User: The target is a tRNA methyltransferase from Bacillaceae, possibly a single domain of it: MNPIQLQLVNFKLNRITTDELLQLSKQYNITLSEKDAKKIVQILKQENIDIANQTQRKRILMKISREVSPAVASRVNKLILSFLNE

The starting nanobody, numbered sequentially along its chain, is: QVQLQESGGGLVQAGGSLRLSCAASGTLSSLYVTGWYRQAPGKERELVASIIGESDIKYADSVKGRFTISRDNAKNTVYLQMNSLKPEDTAVYYCAVVRADRYSLPDTKLYWGQGTQVTVSS

Predicted starting complex, target first:
Amino acid sequence: MNPIQLQLVNFKLNRITTDELLQLSKQYNITLSEKDAKKIVQILKQENIDIANQTQRKRILMKISREVSPAVASRVNKLILSFLNE
Amino acid sequence: QVQLQESGGGLVQAGGSLRLSCAASGTLSSLYVTGWYRQAPGKERELVASIIGESDIKYADSVKGRFTISRDNAKNTVYLQMNSLKPEDTAVYYCAVVRADRYSLPDTKLYWGQGTQVTVSS
């Protein structure tokens, strides 16, 4: 991933709203309720997000697995890894 | 489609200053990053500075304190003020843009300018 692409992803994640997350999930075929999107946004707001930080990613995905569902966390993880490696 | 045009390069003595401009035209989304890259002979292209909006700014360690990136939204132009120039700053400088829609991940395509030569003599 090019450095300015990474910077833009991090910028979006650190300011993402529930509505923006819902629309993004639809685009990437991740089923997500409004209630669950609010939980994810709150989890993201707890930290300054750097999607390239593997330790942070694992911790955040664990919180999503517990507070939303393992299925959502798994799909999110696959999307992130695909994006970072491409 | 986005077109980028760099300007402001040239020959300067060590310790001198130059101001580069990156003028953007075409279709820009409401969210995009402008970056300045440089490529010296025999080296890989490297990110020097980048900006989103007016406040999300990054610099390479080698230029911190000497270079300043800024943006004029009315002109769709991003500037790189280069002070205390060193011979090792000699390179072709490129601006690049990546866009994102509000509801998507960033585009995989970057738009590049043609580059402007900066030569710093000792």

Expert: All structures and binding outcomes here come from computed models of the complex, not from measurements.

User: The first step is Ser50Gln in the nanobody's CDR2, where the serine hydrogen-bonds to target Gln7. What happens?

Expert: Predicted affinity decreases sharply, and the model finds no reliable binding arrangement. Glutamine can also form hydrogen bonds, but its longer reach may not suit this spot. The starting design remains the reference, and only substitutions that improve on the reference are carried forward.

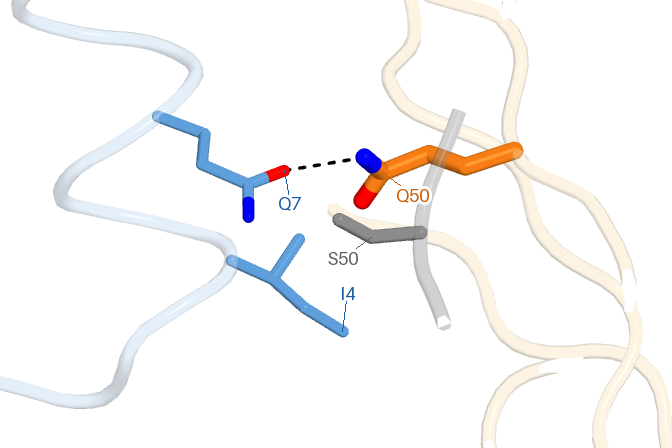
Ser50Gln beside target Ile4 and Gln7, with the old side chain in gray, the new one in orange and target residues in blue. Here and below, any dashes link polar atoms that lie close in one sampled model; a bond that most other predictions lack is treated as absent in the text.

User: What about Gly35His in CDR1 with Pro106Ala in CDR3? The glycine grazes target Ile4, and the proline rests against target Leu8 and Val9.

Expert: The pair comes out far behind in the prediction, with no dependable complex to inspect. Histidine could crowd the surface near target Ile4, and alanine offers less nonpolar surface than proline, but their effects cannot be separated.

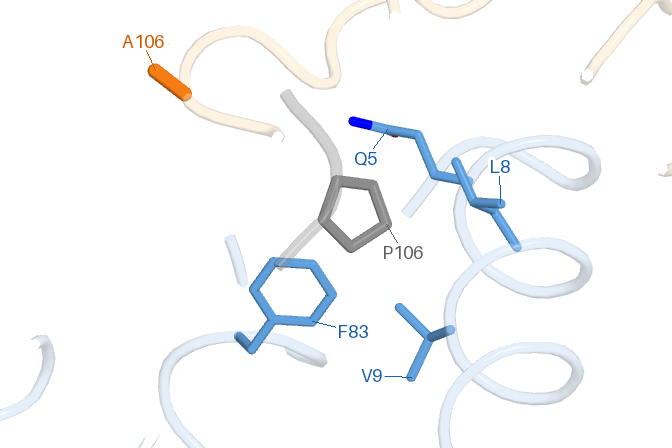
Pro106Ala laid onto the earlier design's pose, with target Gln5, Leu8, Val9 and Phe83.

User: Tyr103 in CDR3 hydrogen-bonds to target Asp19 and lies against Glu20 and Gln23. How does Tyr103Pro fare?

Expert: Predicted binding is greatly reduced. Proline only brushes target Lys12 and Leu24. In CDR1, Tyr32 picks up target Phe11, but Leu31 loses target Leu8, Phe11 and Lys12. Removing the ring and hydroxyl while constraining the backbone probably changes how the whole nanobody sits.

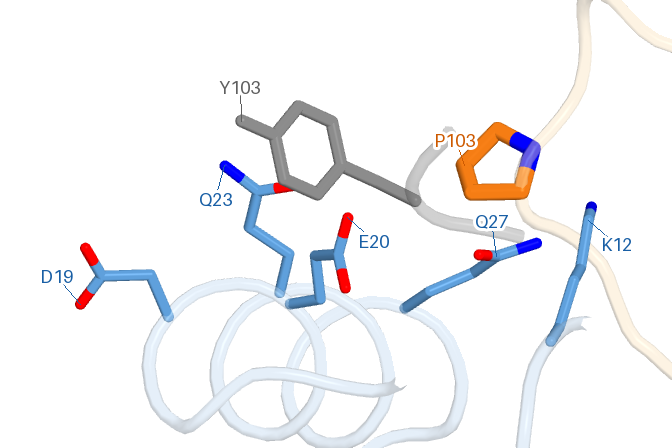
Tyr103Pro with target Lys12, Asp19, Glu20, Gln23 and Gln27.

User: Next, Ala96Trp and Ser104Leu, both in CDR3. The alanine just reaches target Ile4, and the serine has a backbone hydrogen bond to target Lys12.

Expert: Predicted affinity is much lower, and the binding mode becomes uncertain. Tryptophan may be too bulky for the base of the loop, though the leucine could be responsible too.

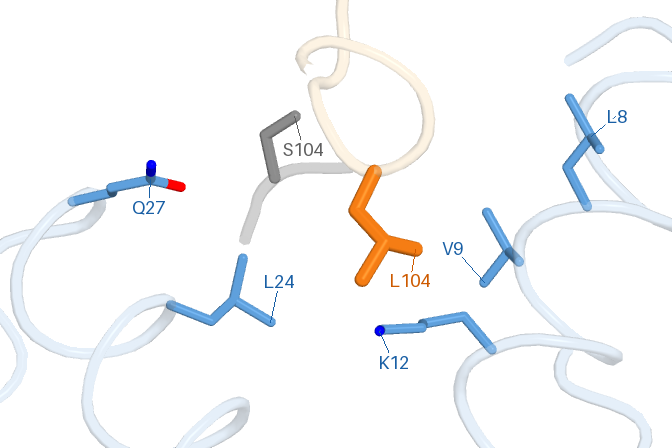
Ser104Leu with target Leu8, Val9, Lys12, Leu24 and Gln27.

User: And Ile52Thr with Pro106Gly? Ile52 in CDR2 covers target Gln7, Leu8 and Phe11, while Pro106 meets target Leu8 and Val9.

Expert: Predicted binding is essentially unchanged, so the reference stays. Threonine retains only target Phe11, and glycine skims Leu8. Several polar links go, including the salt bridge from binder Arg102 to target Glu20. However, binder Val98 and Leu105 gain target Leu8 and Val9 respectively, so neighboring nonpolar side chains may be compensating.

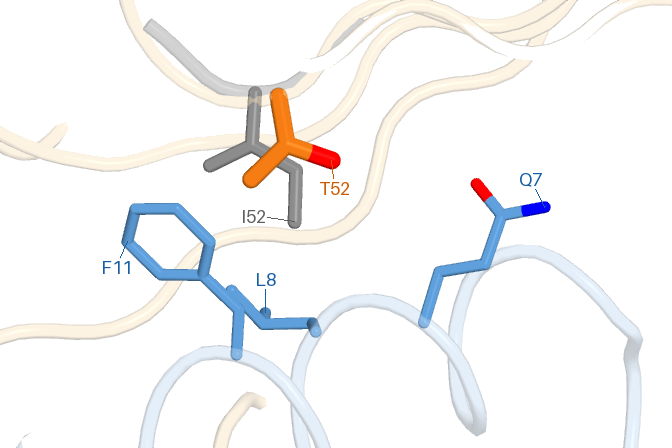
Ile52Thr with target Gln7, Leu8 and Phe11.

User: What does Ser50Tyr do in place of the serine that bonds to target Gln7?

Expert: Predicted affinity decreases. Tyrosine still hydrogen-bonds to target Gln7 and leans on both it and Ile4. Yet binder Asp56 loses its hydrogen bond to Gln7, and binder Lys58 loses contact with it. The ring seems to displace its neighbors, which extra packing by binder Val98 and Pro106 does not offset.

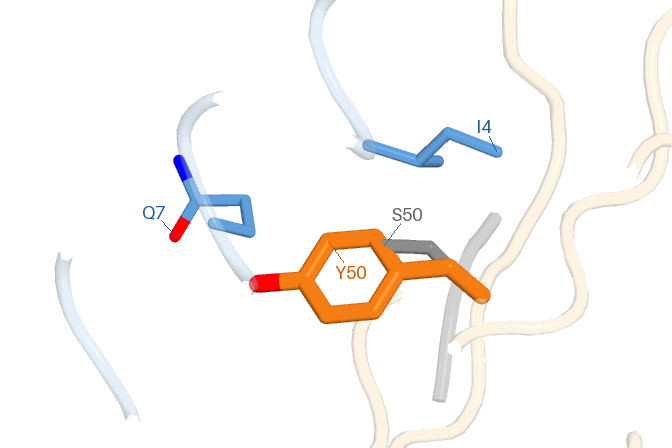
Ser50Tyr with target Ile4 and Gln7.

User: Now Gly35Glu alone, at the glycine that lightly contacts target Ile4.

Expert: It falls far behind in the prediction and yields no trustworthy pose. A charged side chain beside the nonpolar target Ile4 would be costly to bury. Lack of room is another possibility, and would fit the earlier histidine variant as well.

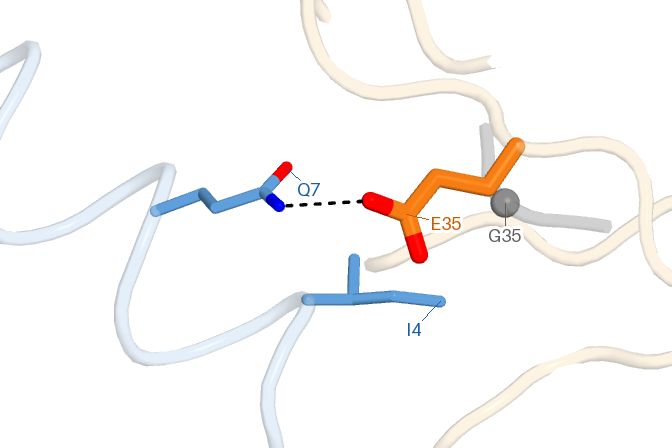
Gly35Glu with target Ile4 and Gln7.

User: Consider Ile51Phe with Leu105Pro. Ile51 in CDR2 has no consistent target contact, whereas Leu105 in CDR3 sits against target Leu24, Tyr28 and Phe83.

Expert: Predicted affinity decreases steeply, and the model cannot place the nanobody with confidence. Proline might withdraw from that hydrophobic patch and bend the loop, while phenylalanine might disturb the nanobody's own packing. Either could account for the result.

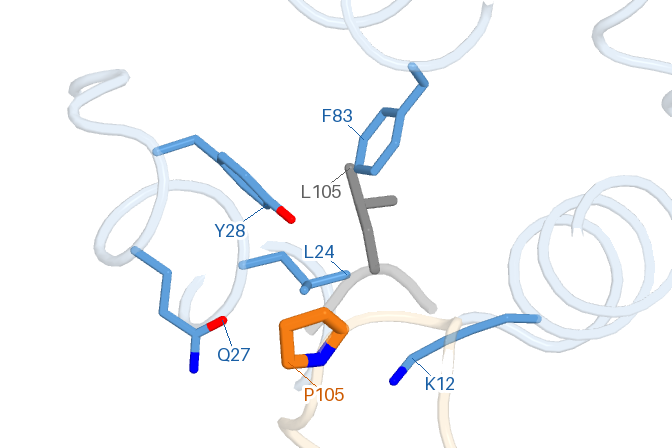
Leu105Pro with target Lys12, Leu24, Gln27, Tyr28 and Phe83.

User: How about Val98Ala and Ser104Thr in CDR3? The valine touches target Ile4 and Gln5, and the serine has its backbone bond to target Lys12.

Expert: The prediction puts them about level with the reference, so neither is kept. Alanine preserves the valine's contacts. Threonine holds the backbone bond and adds target Gln27, while binder Pro106 reaches target Phe83. These modest changes appear to leave the interface largely intact.

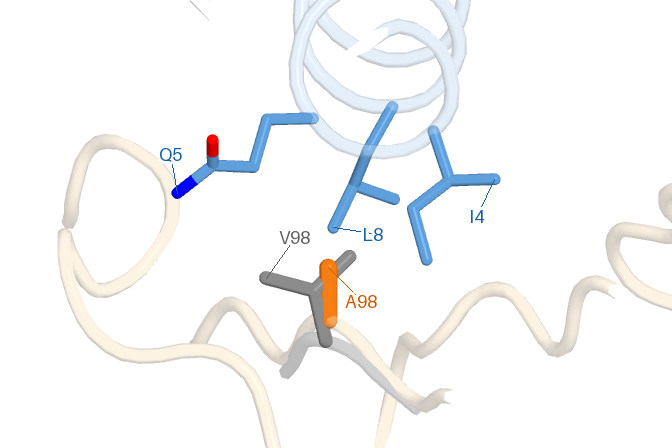
Val98Ala with target Ile4, Gln5 and Leu8.

User: Then Gly53Asn with Ser104Asn. Gly53 in CDR2 makes no regular contact, and Ser104 again starts with its backbone bond to target Lys12.

Expert: Predicted binding is improved, and this design becomes the reference. Asn53 just reaches target Phe11, and Asn104 grazes target Leu8 and Lys12. Binder Tyr103 gains a backbone bond to Lys12 and contact with target Gln27, and binder Leu105 settles against Lys12, while binder Leu31, Ala100 and Asp101 give up contacts. The asparagines' own light contacts explain little. CDR3 may be seated better, but neither substitution can be credited alone.

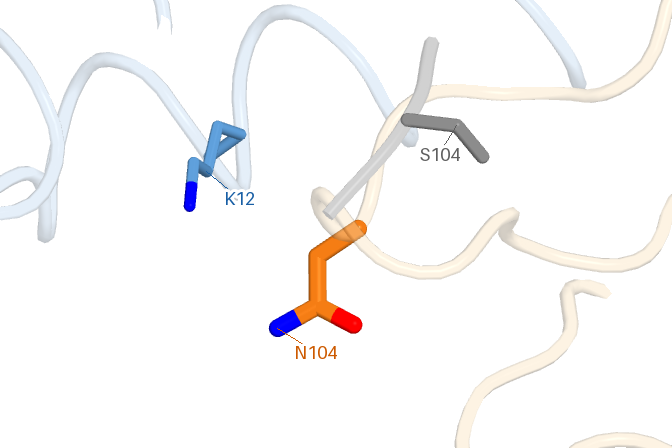
Ser104Asn with target Lys12, the old binder laid onto the new pose.

User: From this reference, what do Ile52Tyr and Leu105Gln give? Ile52 contacts target Gln7, Leu8 and Phe11, and Leu105 now lies along target Lys12.

Expert: Predicted affinity is far lower. Tyrosine keeps target Leu8 and Phe11, and glutamine moves to target Tyr28 and Phe83, hydrogen-bonding to Tyr28. Meanwhile binder Leu31 loses target Leu8, binder Leu47 loses Ile4, and binder Tyr103 loses its bond to Lys12. The new polar link apparently cannot pay for looser packing elsewhere.

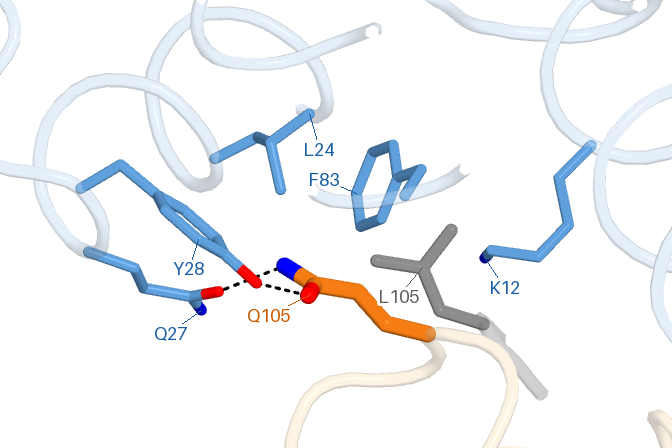
Leu105Gln with target Lys12, Leu24, Gln27, Tyr28 and Phe83.

User: Ser50 still hydrogen-bonds to target Gln7. What is predicted for Ser50Lys?

Expert: Predicted binding is severely reduced, with no convincing complex. Like glutamine and tyrosine, lysine is longer than serine and may disrupt the arrangement around target Gln7. Size alone does not set the penalty, though, since the bulkier tyrosine loses less.

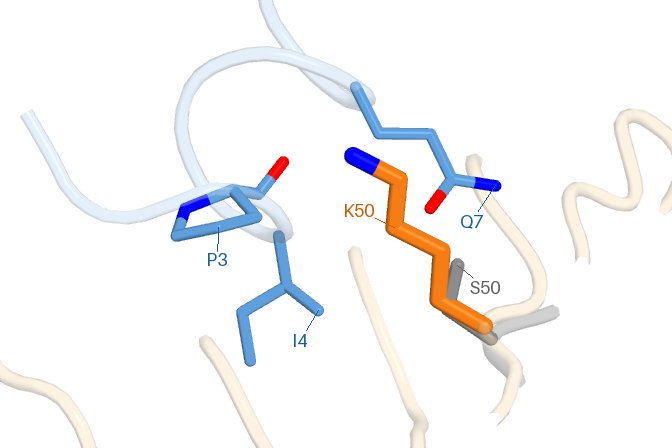
Ser50Lys laid onto the earlier design's pose, with target Pro3, Ile4 and Gln7.

User: Take Lys58Asn in CDR2 with Arg99Thr in CDR3. The lysine rests on target Gln7, and the arginine brushes target Leu8.

Expert: This pair comes out behind in the prediction. Asparagine hydrogen-bonds to target Gln7, and threonine grazes Leu8 as before. Binder Leu31 regains target Lys12, but binder Tyr103 loses its bond there, and binder Pro106 trades target Gln5 for Phe83. These mixed changes offer no clear cause.

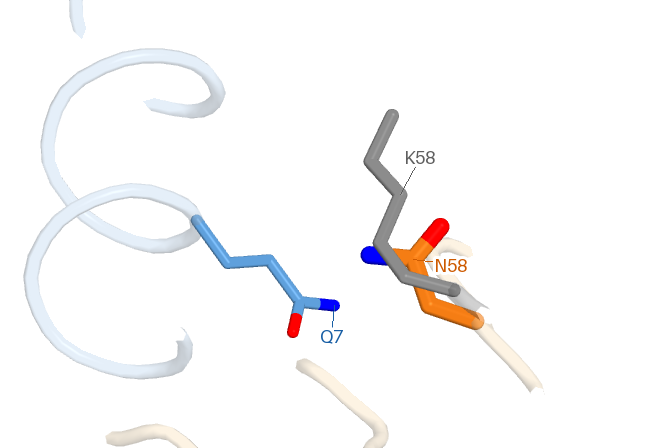
Lys58Asn with target Gln7.

User: And Ser50Leu with Thr108Arg? Ser50 bonds to target Gln7, and Thr108 in CDR3 has a backbone hydrogen bond to target Gln5.

Expert: Predicted affinity decreases substantially. Arginine keeps the backbone bond. Leucine contacts target Ile4 and Gln7 but has no polar group to replace the hydroxyl. Binder Leu47, Ile52 and Asp56 lose their links to target Ile4, Leu8 and Gln7 respectively. That fits the other position 50 results, although arginine may contribute.

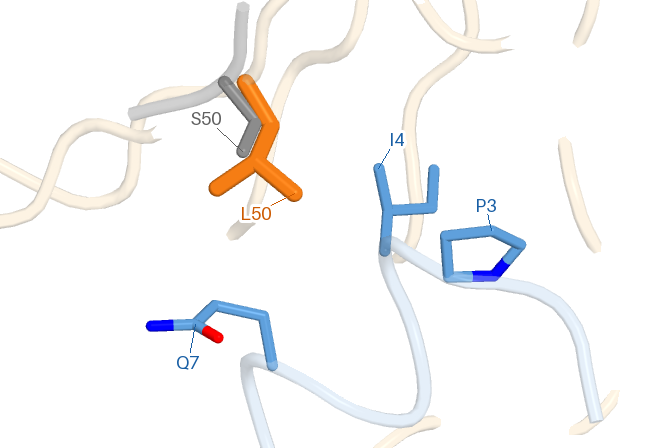
Ser50Leu with target Pro3, Ile4 and Gln7.

User: What about Pro106Asp with Leu110Trp in CDR3? The proline now touches target Gln5, Leu8 and Val9, and the leucine covers target Asn2, Ile4 and Gln5.

Expert: The prediction leaves this variant far behind, without a credible pose. Aspartate brings charge to a largely nonpolar surface, and tryptophan may crowd the start of the target's helix. Both are plausible causes.

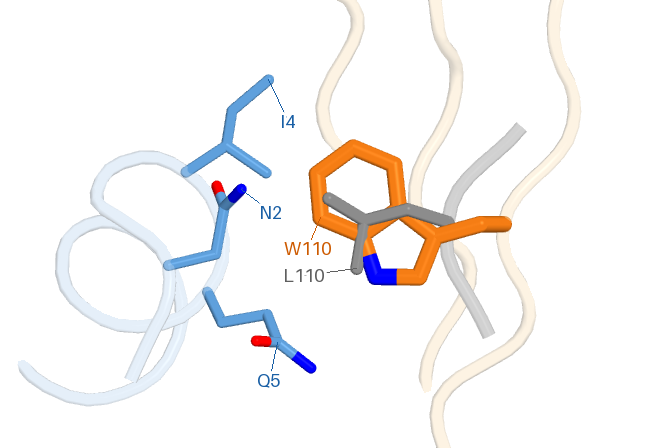
Leu110Trp with target Asn2, Ile4 and Gln5.

User: At the same positions, with the same starting contacts, how do Pro106Ser and Leu110Met compare?

Expert: Predicted affinity is much lower than the reference's. Methionine keeps the leucine's partners, while serine hydrogen-bonds to target Tyr28 and touches Phe83. Binder Leu31 and Val98 gain contacts, but binder Ile52 loses target Leu8, and binder Tyr103 loses Lys12 and Gln27. A small polar residue may cover this patch poorly, though methionine's share is unknown.

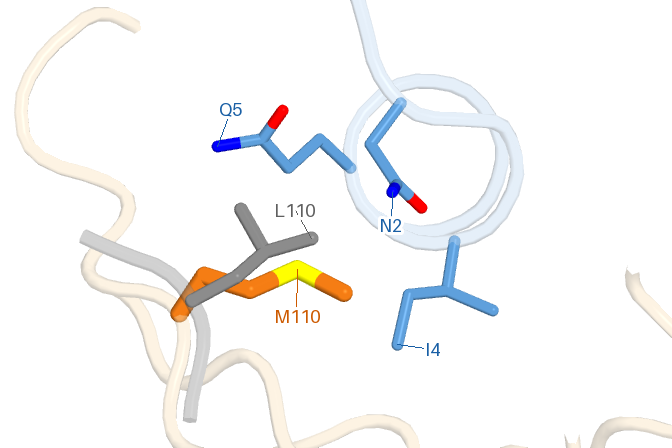
Leu110Met with target Asn2, Ile4 and Gln5.

User: Next is Val33Tyr with Leu110Ile. Val33 in CDR1 sits on target Ile4 and Leu8, and Leu110 on target Asn2, Ile4 and Gln5.

Expert: Predicted binding is heavily reduced, and no reliable arrangement emerges. Tyrosine may be too large for the valine's place against the helix, but isoleucine's different branching could also matter.

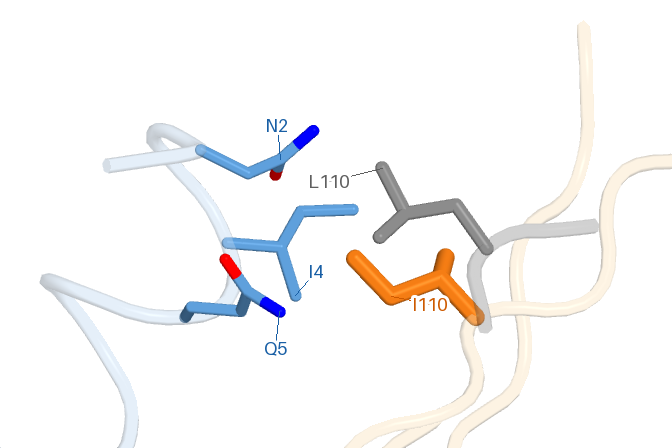
Leu110Ile with target Asn2, Ile4 and Gln5.

User: What does Pro106Leu do alone, replacing the proline against target Gln5, Leu8 and Val9?

Expert: Predicted affinity increases, making this the new reference. Leucine reaches target Tyr28 and Phe83. Binder Leu31, Val98 and Asn104 gain target Lys12, Leu8 and Leu24 respectively. Backbone bonds from binder Tyr103 and Asp107 disappear, as does binder Leu110's contact with target Gln5. A longer nonpolar side chain probably covers the aromatic patch well enough to outweigh those losses, and here the gain traces to a single substitution.

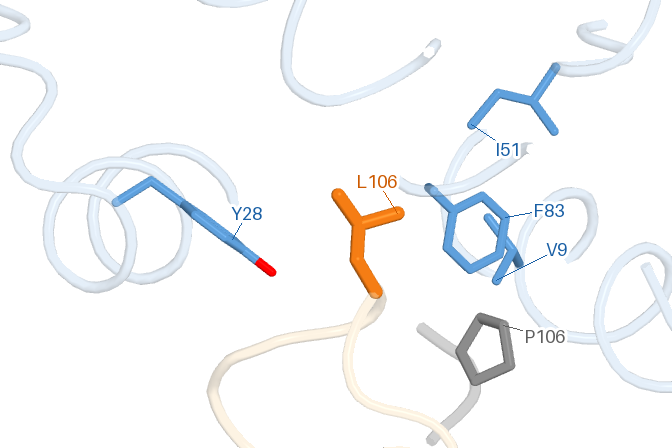
Pro106Leu with target Val9, Tyr28, Ile51 and Phe83, the old binder laid onto the new pose.

User: And Ala100Leu with Leu105Lys in CDR3? In this reference, the alanine meets target Lys12, and the leucine nestles against target Lys12, Leu13 and Leu24.

Expert: Predicted affinity decreases greatly, so the reference stands. Leu100 contacts target Leu8, while Lys105 only skims target Gln23 and Gln27. Binder Leu106 and Leu110 gain contacts, but binder Leu31, Leu47 and Asp56 lose some. Lysine likely avoids the nonpolar site and the like charge of target Lys12, though Leu100 may also shift the loop.

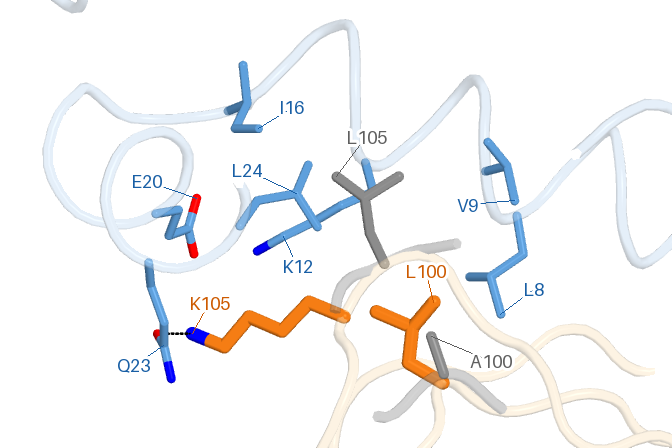
Leu105Lys and Ala100Leu with target Leu8, Val9, Lys12, Ile16, Glu20, Gln23 and Leu24.

User: Which design is best overall?

Expert: The one carrying Gly53Asn, Ser104Asn and Pro106Leu. Its predicted affinity is far higher than the starting design's, and its interface is modelled with confidence.

Its sequence is: QVQLQESGGGLVQAGGSLRLSCAASGTLSSLYVTGWYRQAPGKERELVASIINESDIKYADSVKGRFTISRDNAKNTVYLQMNSLKPEDTAVYYCAVVRADRYNLLDTKLYWGQGTQVTVSS

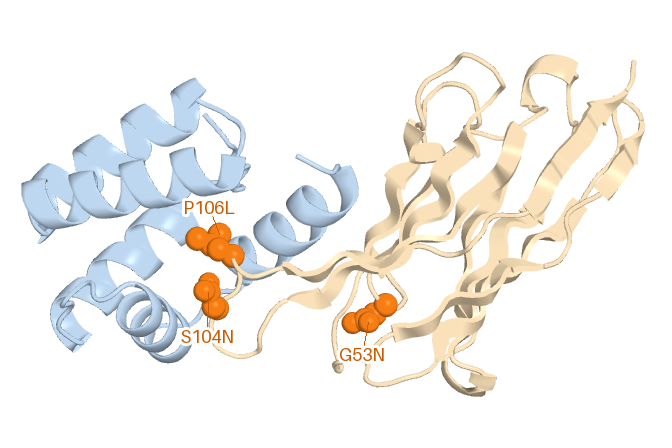
The whole final complex, with the target in pale blue, the binder in pale orange and side chains that differ from the start as orange spheres.

User: So what does this target want from a binder?

Expert: The predictions favor nonpolar cover along the target helix bearing Ile4, Leu8 and Phe11, supplied by binder Leu31, Val33, Tyr37, Leu47, Ile52, Val98 and Leu110. They also favor leucines in CDR3, with Leu105 against target Lys12, Leu13 and Leu24, and Leu106 against target Tyr28 and Phe83. Binder Tyr103 lies on target Gln23 and Gln27, and Asn104 hydrogen-bonds to target Tyr28.

Around target Gln7, they favor the small hydroxyl of binder Ser50, supported by Asp56 and Lys58. Binder Tyr37 and Thr108 add hydrogen bonds to target Asn2 and Gln5. Positions 52 and 98 tolerate smaller residues in the pairs tried.

The clearest things to avoid are longer side chains at binder position 50, glutamate at 35 and proline at 103. Variants with lysine, glutamine or proline at 105, aspartate or serine at 106, or any replacement tried at 110 also fare poorly, though always alongside another substitution. Overall, the predictions favor well-fitted hydrophobic packing over a new hydrogen bond that unsettles neighboring contacts.